Engineer: The target is a bacterial nicotinamidase-related amidase: MPAVGAAVLAIDLINPFDFPGAAPLLRETRRVLPNMRRVLRRARTAGVPVIYCNDNFGQWRSDFRSNVDLCAGEGAVGATLVREIVPSPLDYFVLKPKHSAFFETPLRILLNQLGVKRVALIGIAADSCVLNTALDAHIREYEVAVVRDAVASATSARTRRALDLLRTDRPIRVVATRAALRWLGA

The starting design is an 87-residue minibinder: MKELMKEYGLEDEIPFINEIMKGDSDKLAKELKKAKSDEDVEDILAEYYSDASMAVSEKEDNGEEIAEEIVNKISKLAKKVLDIDFQ

Predicted complex (target, then binder):
């Protein structure tokens, strides 16, 4: 039972990795996969809600569970990675347009019903959906942490620039996995 | 500590961890001595893996050469301890 309502936002982890420029992103994501897995596992064990905030990738007729099956399926480019971070049955999900997990989604309603005031972000890309979600959470007065060793972009430099922007110009926490887990009460 | 690293099949990786971490080997040994569970050991090793992989990525972004042997050893650590592919 955490002392303050906390949640993990897992951004775009269920990903087909089949777009132009996907290969570098897949490689960088694999490099942070251990910490993504650790954050997800520890949050679940501690009763900290895990919310998958996932782009539908233009598949407006699909559903999230079908997207999980496709991205983790045999022959999918990133399947070995996606299988390591699939949702558990008790996880929540929010389908989103391309950018922020708050933009045109019920995420704020869900966080309010869960009593959440504190969000830790993992996922991809650090300089796109993660960045935009962190800023939107901050504007909405959530306490925000970005888990710097559980986010990725197509290059390390793009990740560093996104994290520097969040750290330098805003009081958003940018912390490693062990510190993030303590902050979550996990 | 050497026994814990043997249990995970990582005794050969200690010198490479020292090289990548530029002197953080004593910190790793101290952290592992304080570990109270297999979960603590995994957390400690995952953090050192993360630091090593980040250092590699930063060198790659700066156009610095990295010995293929070092990249291969990080990949082995990731596979043996965390069951993932680094590359």
């Amino acid at each position: 039972m955490p002392a303050v309502g906390a949640a993990v936002l897992a951004i775009d982890l269920i990903n087909p990795f089949d777009f132009p420029g996907a290969a570098p992103l897949l490689r960088e994501t694999r490099r942070v996969l251990p910490n993504m897995r650790r954050v997800l596992r520890r949050a679940r064990t501690a009763g900290v809600p895990v919310i998958y905030c996932n782009d539908n990738f233009g598949q407006w007729r699909s559903d999230f569970r079908s997207n999980v099956d496709l991205c983790a399926g045999e022959g999918a480019v990133g399947a070995t990675l996606v299988r390591e971070i699939v949702p558990s049955p008790l996880d929540y999900f929010v389908l989103k347009p391309k950018h922020s997990a708050f933009f045109e989604t019920p995420l704020r309603i869900l966080l309010n019903q869960l009593g959440v005031k504190r969000v830790a972000l993992i996922g991809i890309a650090a300089d796109s959906c993660v960045l935009n979600t962190a800023l939107d959470a901050h504007i909405r007065e959530y306490e925000v942490a970005v888990v710097r060793d559980a986010v990725a972009s197509a290059t390390s430099a793009r990740t560093r620039r996104a994290l520097d922007l969040l750290r330098t110009d805003r009081p958003i926490r940018v912390v490693a996995t062990r510190a993030a887990l303590r902050w979550l009460g996990a | 500590m050497k026994e814990l690293m043997k249990e995970y099949g990582l005794e050969d990786e200690i010198p490479f961890i020292n090289e990548i971490m530029k002197g953080d080997s004593d910190k790793l040994a101290k952290e592992l001595k304080k570990a109270k569970s297999d979960e603590d050991v995994e957390d400690i090793l995952a953090e050192y893996y993360s630091d090593a992989s980040m250092a590699v990525s930063e060198k790659e972004d700066n156009g610095e050469e990295i010995a293929e042997e070092i990249v291969n050893k990080i990949s082995k650590l990731a596979k043996k301890v965390l069951d993932i592919d680094f590359q």

What is the site like?

Analyst: It is mostly helical and rich in arginine, including the target's R31, R37, R38, R41, R42 and R178, with a nonpolar patch at V32, L33 and P34. The binder faces it mainly with helix 4, the end of helix 5 and its tail. All structures and binding outcomes here are computed, not measured.

Engineer: Each round modifies the parent sequence, the best design so far. First comes Y49W/I84R. The binder's Y49 hydrogen-bonds to the backbone of the target's R31 and touches P34, while tail residue I84 rests on L33, P34 and R37. Where does this variant land?

Analyst: Below the parent in predicted binding, with no reliable pose. Tryptophan lacks tyrosine's hydroxyl and arginine brings positive charge near the target's R37, so either could be responsible.

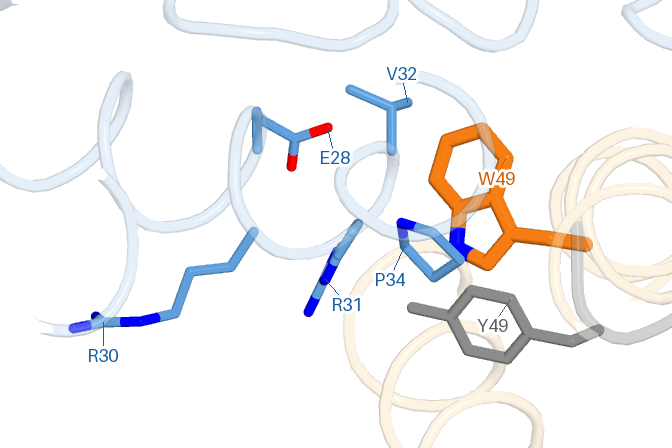
Y49W overlaid on the parent's pose near the target's R31 and P34, with the old side chain gray, the new one orange and target residues blue. Each close-up shows one of several predicted models, with close polar atoms joined by dashes; the text goes by what most predictions agree on, which may be fewer bonds.

Engineer: In helix 4, E39 forms a salt bridge with the target's R42, and E42 grazes R38 and R41. The tail's D85 brushes R30. Does E39F/E42D/D85Q cost us binding?

Analyst: Yes, predicted binding falls, and the placement is uncertain. Removing two acids opposite so many arginines may be the cause.

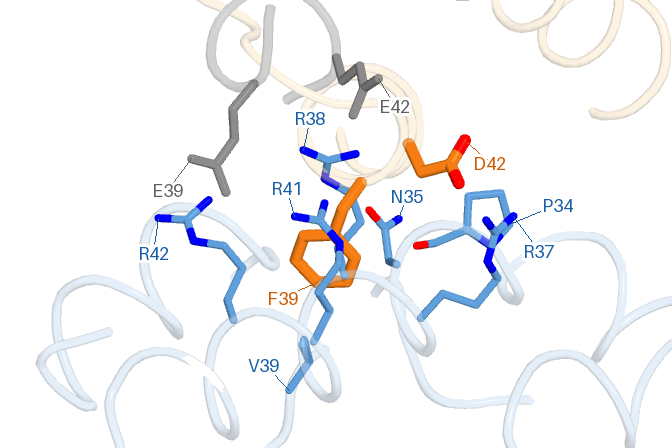
E39F/E42D overlaid on the parent's pose near the target's R38, R41 and R42.

Engineer: S53, in helix 4, only just reaches the target's R31. Does S53A make the binder stickier?

Analyst: No, it is predicted to be less sticky, without a dependable pose. So faint a contact does not explain the loss.

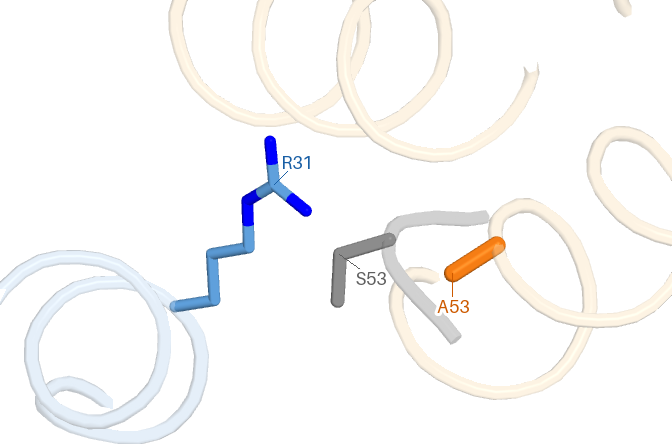
S53A overlaid on the parent's pose beside the target's R31.

Engineer: On the same helix, S50 hydrogen-bonds to the target's N35, and E60 pairs with R31 but sits near the like-charged E28. Does S50T/E60Q bind more tightly?

Analyst: Yes, far more tightly in the prediction, and it becomes the parent. T50 packs against the target's V32 and N35, and Q60 hydrogen-bonds to R31. The binder's E39 and D43 gain contacts with R41, and A46 moves from R38 to P34. Threonine's methyl probably improves the fit while glutamine relieves repulsion, though this round cannot divide the credit.

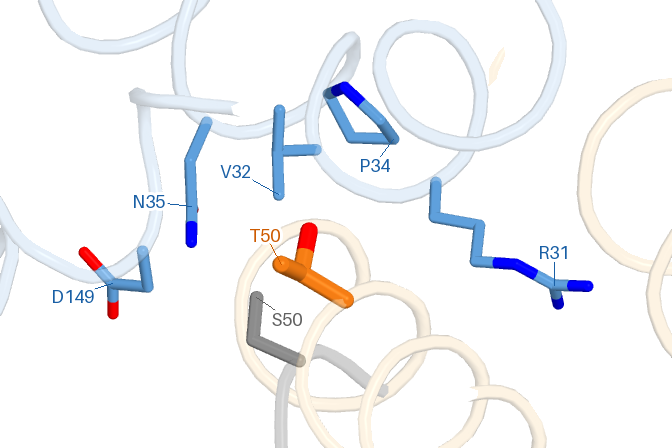
S50T with the target's V32, P34 and N35.

Engineer: L82, in helix 5, lies against the target's P34, its backbone hydrogen-bonded to R37. I84 covers L33, P34 and R37, and Q87 has no steady partner. What happens with L82F/I84V/Q87F?

Analyst: Binding likely drops sharply. F82 keeps leucine's contacts and F87 finds no partner, but V84 reaches only the target's L33. The shorter side chain may leave the patch underfilled.

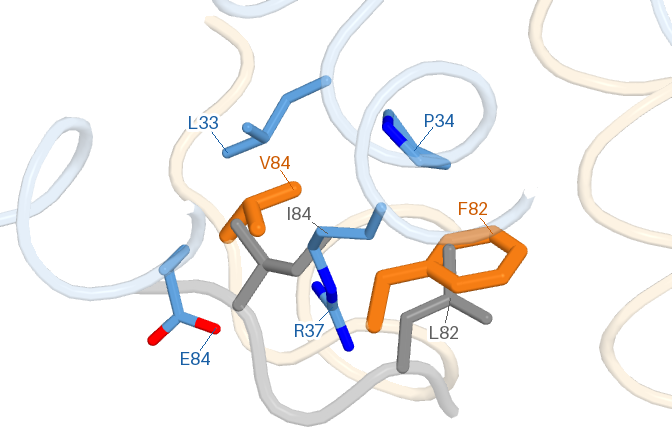
L82F/I84V with the target's L33, P34 and R37.

Engineer: T50 sits against the target's V32 and N35, and Q87 is still unengaged. Where does T50I/Q87V land?

Analyst: Far below the parent, by prediction, with no convincing pose. Isoleucine may be too bulky or miss threonine's hydroxyl, although Q87V could contribute.

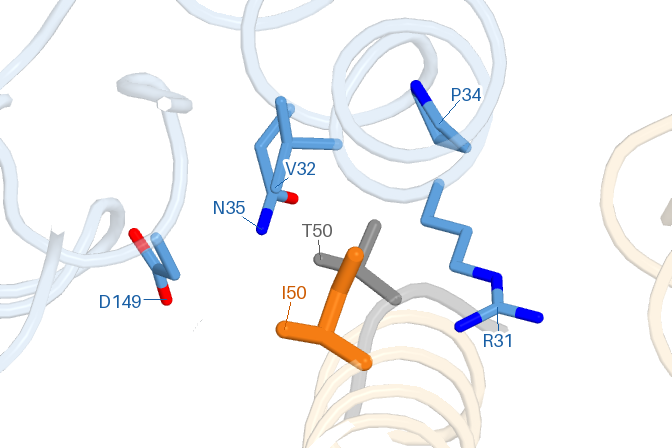
T50I near the target's V32 and N35.

Engineer: Besides T50 on the target's V32 and N35 and L82 on P34 and R37, there is S57 in helix 4, which hydrogen-bonds to E28 and touches R31. Does T50R/S57E/L82E cost us anything?

Analyst: Yes, a great deal of predicted binding, and no clear pose emerges. Charges at two packing positions and an acid facing the target's E28 are all plausible causes.

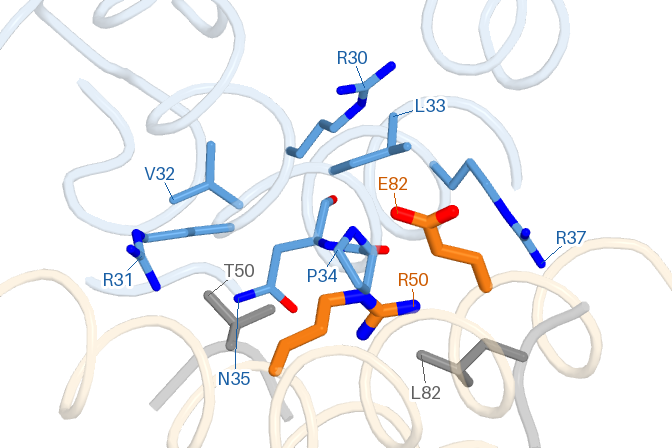
T50R/L82E overlaid on the parent's pose near the target's V32, P34, N35 and R37.

Engineer: E39 now forms its salt bridge with the target's R41, and I84 still covers L33, P34 and R37. Is E39L/I84Q stickier?

Analyst: No, it is modelled as much less sticky, with its position unresolved. It gives up both a charge pair and a hydrophobic side chain, and either might matter.

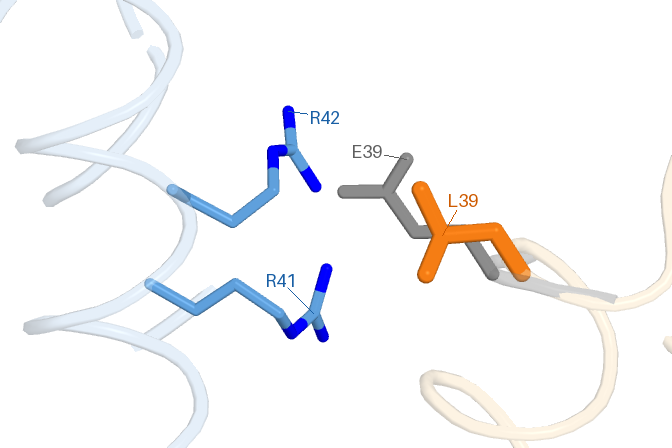
E39L overlaid on the parent's pose near the target's R41 and R42.

Engineer: S53 now touches the target's R31 and hydrogen-bonds to it through its own backbone. D61, in helix 4, contacts S156 and the backbone of A157, and L82 remains on P34 and R37. Does S53K/D61H/L82I bind more tightly?

Analyst: No, predicted binding is far weaker, and the pose is unreliable. Lysine may repel the target's R31, or histidine may lose aspartate's hydrogen bond; the effects cannot be separated.

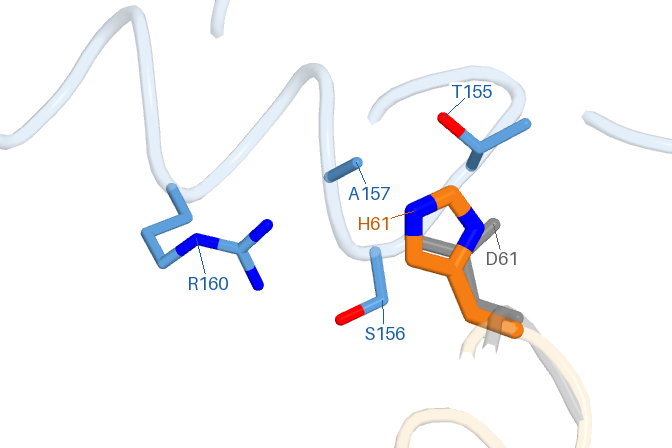
D61H overlaid on the parent's pose near the target's S156 and A157.

Engineer: With S53 against the target's R31 in this parent, what happens with S53A alone?

Analyst: Binding likely goes up, and this becomes the parent. A53 still packs on the target's R31, and the binder's S57 trades packing on that arginine for a hydrogen bond. Alanine suits a helix, but the same substitution hurt the starting design, so its benefit apparently depends on the fit that comes with S50T/E60Q.

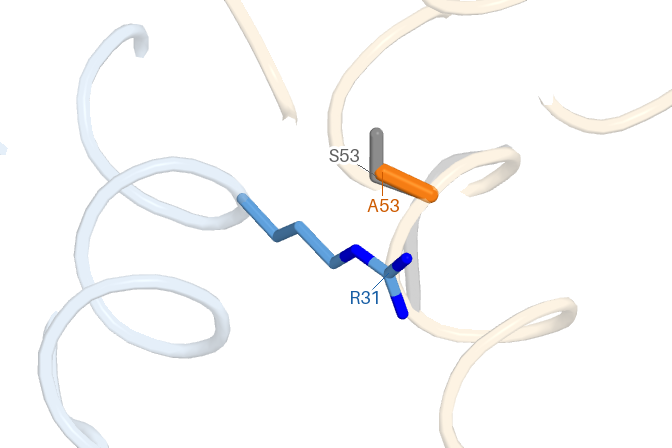
S53A beside the target's R31.

Engineer: Q60 hydrogen-bonds to the target's R31. Where does Q60Y land?

Analyst: Far below the parent in the prediction, with no trustworthy pose. A bulky ring probably cannot reproduce the flexible amide's bond.

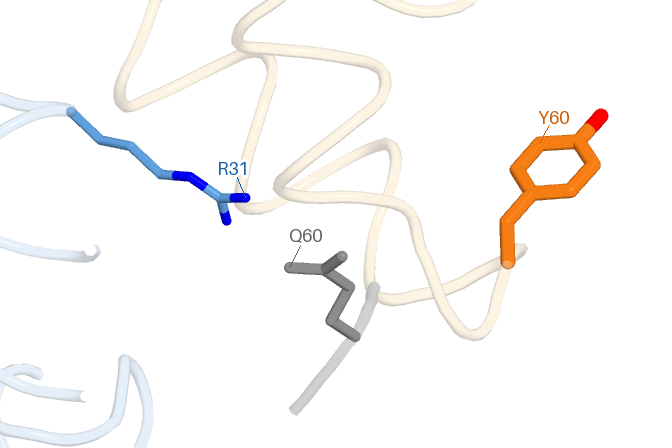
Q60Y overlaid on the parent's pose beside the target's R31.

Engineer: K76, in helix 5, has no steady contact. In the tail, F86 rests on the target's R31, and Q87's backbone hydrogen-bonds to R30. Does K76E/F86L/Q87F cost us binding?

Analyst: No, it gains predicted binding and is carried forward. L86 touches the target's R31 and P34, F87 lies against R31, and E76 stays unengaged. Better tail packing may help, as may extra negative charge near a basic site, but no substitution is isolated.

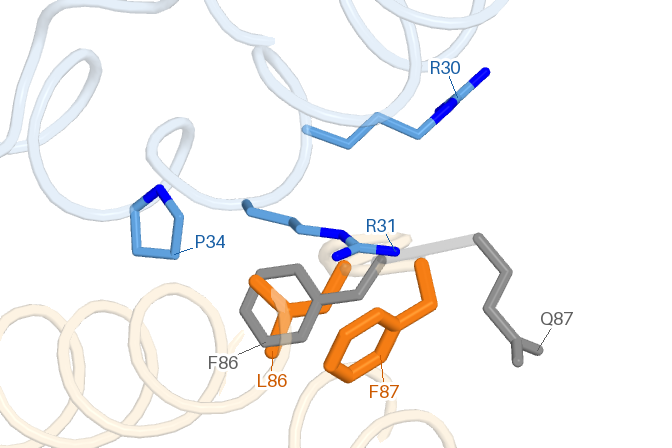
F86L/Q87F with the target's R30, R31 and P34.

Engineer: The binder's E42 now forms a salt bridge with the target's R37. Does E42L make it stickier?

Analyst: No, it is predicted to be about equally sticky, so the parent stays. L42 has no lasting contact, suggesting that this bridge adds little.

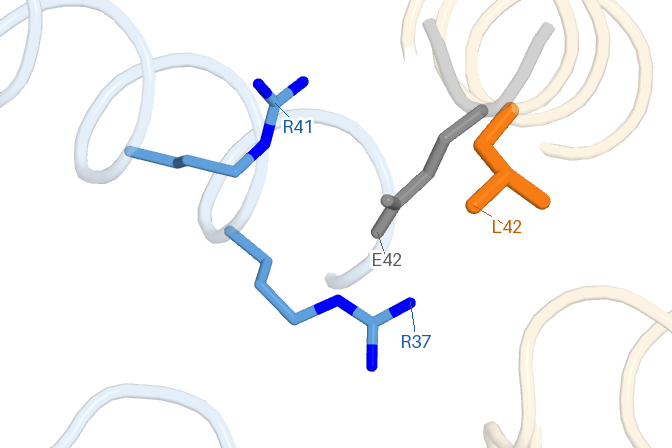
E42L near the target's R37 and R41.

Engineer: Q60E would restore the original acid where glutamine hydrogen-bonds to the target's R31. Does it bind more tightly?

Analyst: No, computed binding is far weaker, with no settled pose. This single reversal shows that glutamine matters here, probably because it engages the target's R31 without repelling E28.

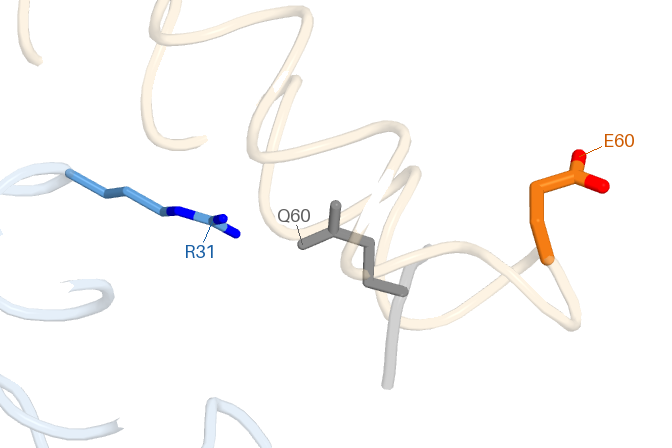
Q60E overlaid on the parent's pose beside the target's R31.

Engineer: S57 hydrogen-bonds to the target's E28 and R31, and I84 spans L33, P34 and R37. What happens with S57N/I84A?

Analyst: Binding likely falls a long way. N57 bonds to the target's R27 and E28 but merely packs on R31, A84 keeps only P34, and salt bridges along helix 4 rearrange. Reduced tail packing fits the I84V round, though S57N may share the blame.

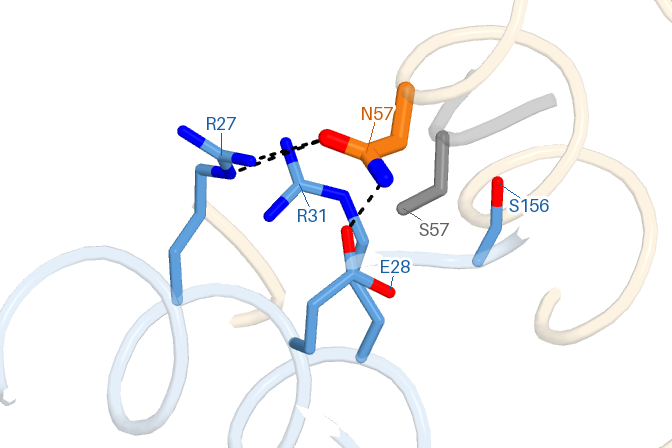
S57N with the target's R27, E28 and R31.

Engineer: The binder's E31, in helix 3, pairs with the target's R178. Where does E31S land?

Analyst: On par in predicted binding, and the parent is kept. S31 makes no steady contact. The bridge seems dispensable, perhaps because the binder's E47 also reaches R178.

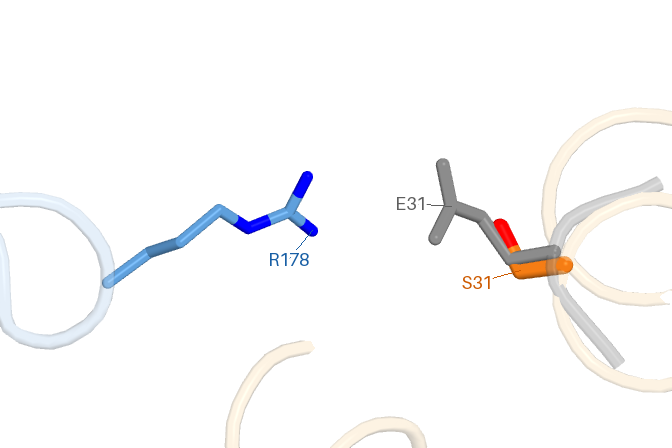
E31S near the target's R178.

Engineer: A46, in helix 4, sits against the target's P34. Does A46V cost us anything?

Analyst: Yes, the predicted loss is large. V46 packs on the target's R38 instead, several salt bridges change, and the binder's E47 ends up near the like-charged D149. The branched side chain probably displaces the helix.

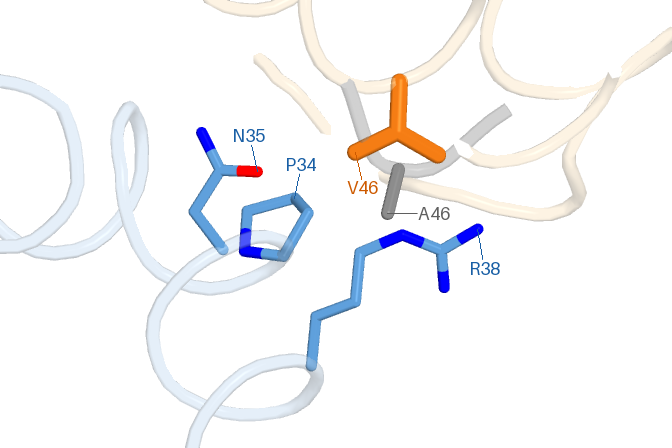
A46V with the target's P34, N35 and R38.

Engineer: Which design is best overall?

Analyst: The one carrying S50T/S53A/E60Q/K76E/F86L/Q87F, predicted to bind far better than the start, with a confidently modelled interface: MKELMKEYGLEDEIPFINEIMKGDSDKLAKELKKAKSDEDVEDILAEYYTDAAMAVSEKQDNGEEIAEEIVNKISELAKKVLDIDLF

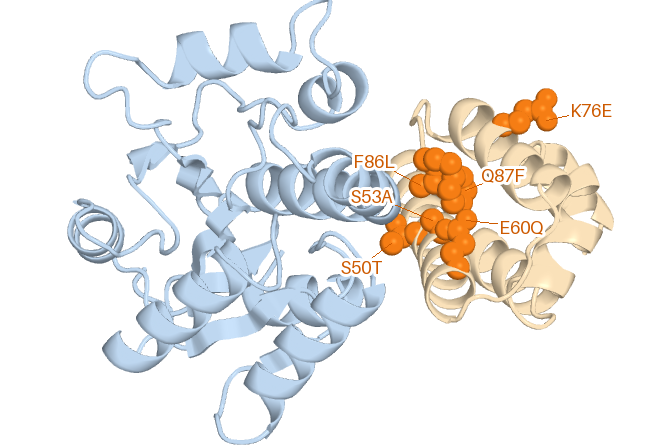
The final complex, with the target pale blue, the binder pale orange and side chains that differ from the start as orange spheres.

Engineer: What does this target want from a binder?

Analyst: The predictions favor a close-fitting helix 4 with small side chains: A46 on the target's P34, T50 on V32 and N35, and, once T50 and Q60 are present, A53 on R31. Binder residues S57 and Q60 supply neutral hydrogen bonds to R31, while D61 bonds to S156 and A157.

They also favor hydrophobic cover over the target's R31, L33 and P34 from the binder's L82, I84, L86 and F87. Every variant replacing I84 fares worse, though each includes other substitutions. Acids such as the binder's E39, D43 and E47 complement the arginines, while E31 and E42 each appear replaceable.

The clearest things to avoid are a branched residue at binder position 46 and an acid or aromatic ring at 60. With less certainty, avoid larger side chains at 50 and smaller or polar ones at 84.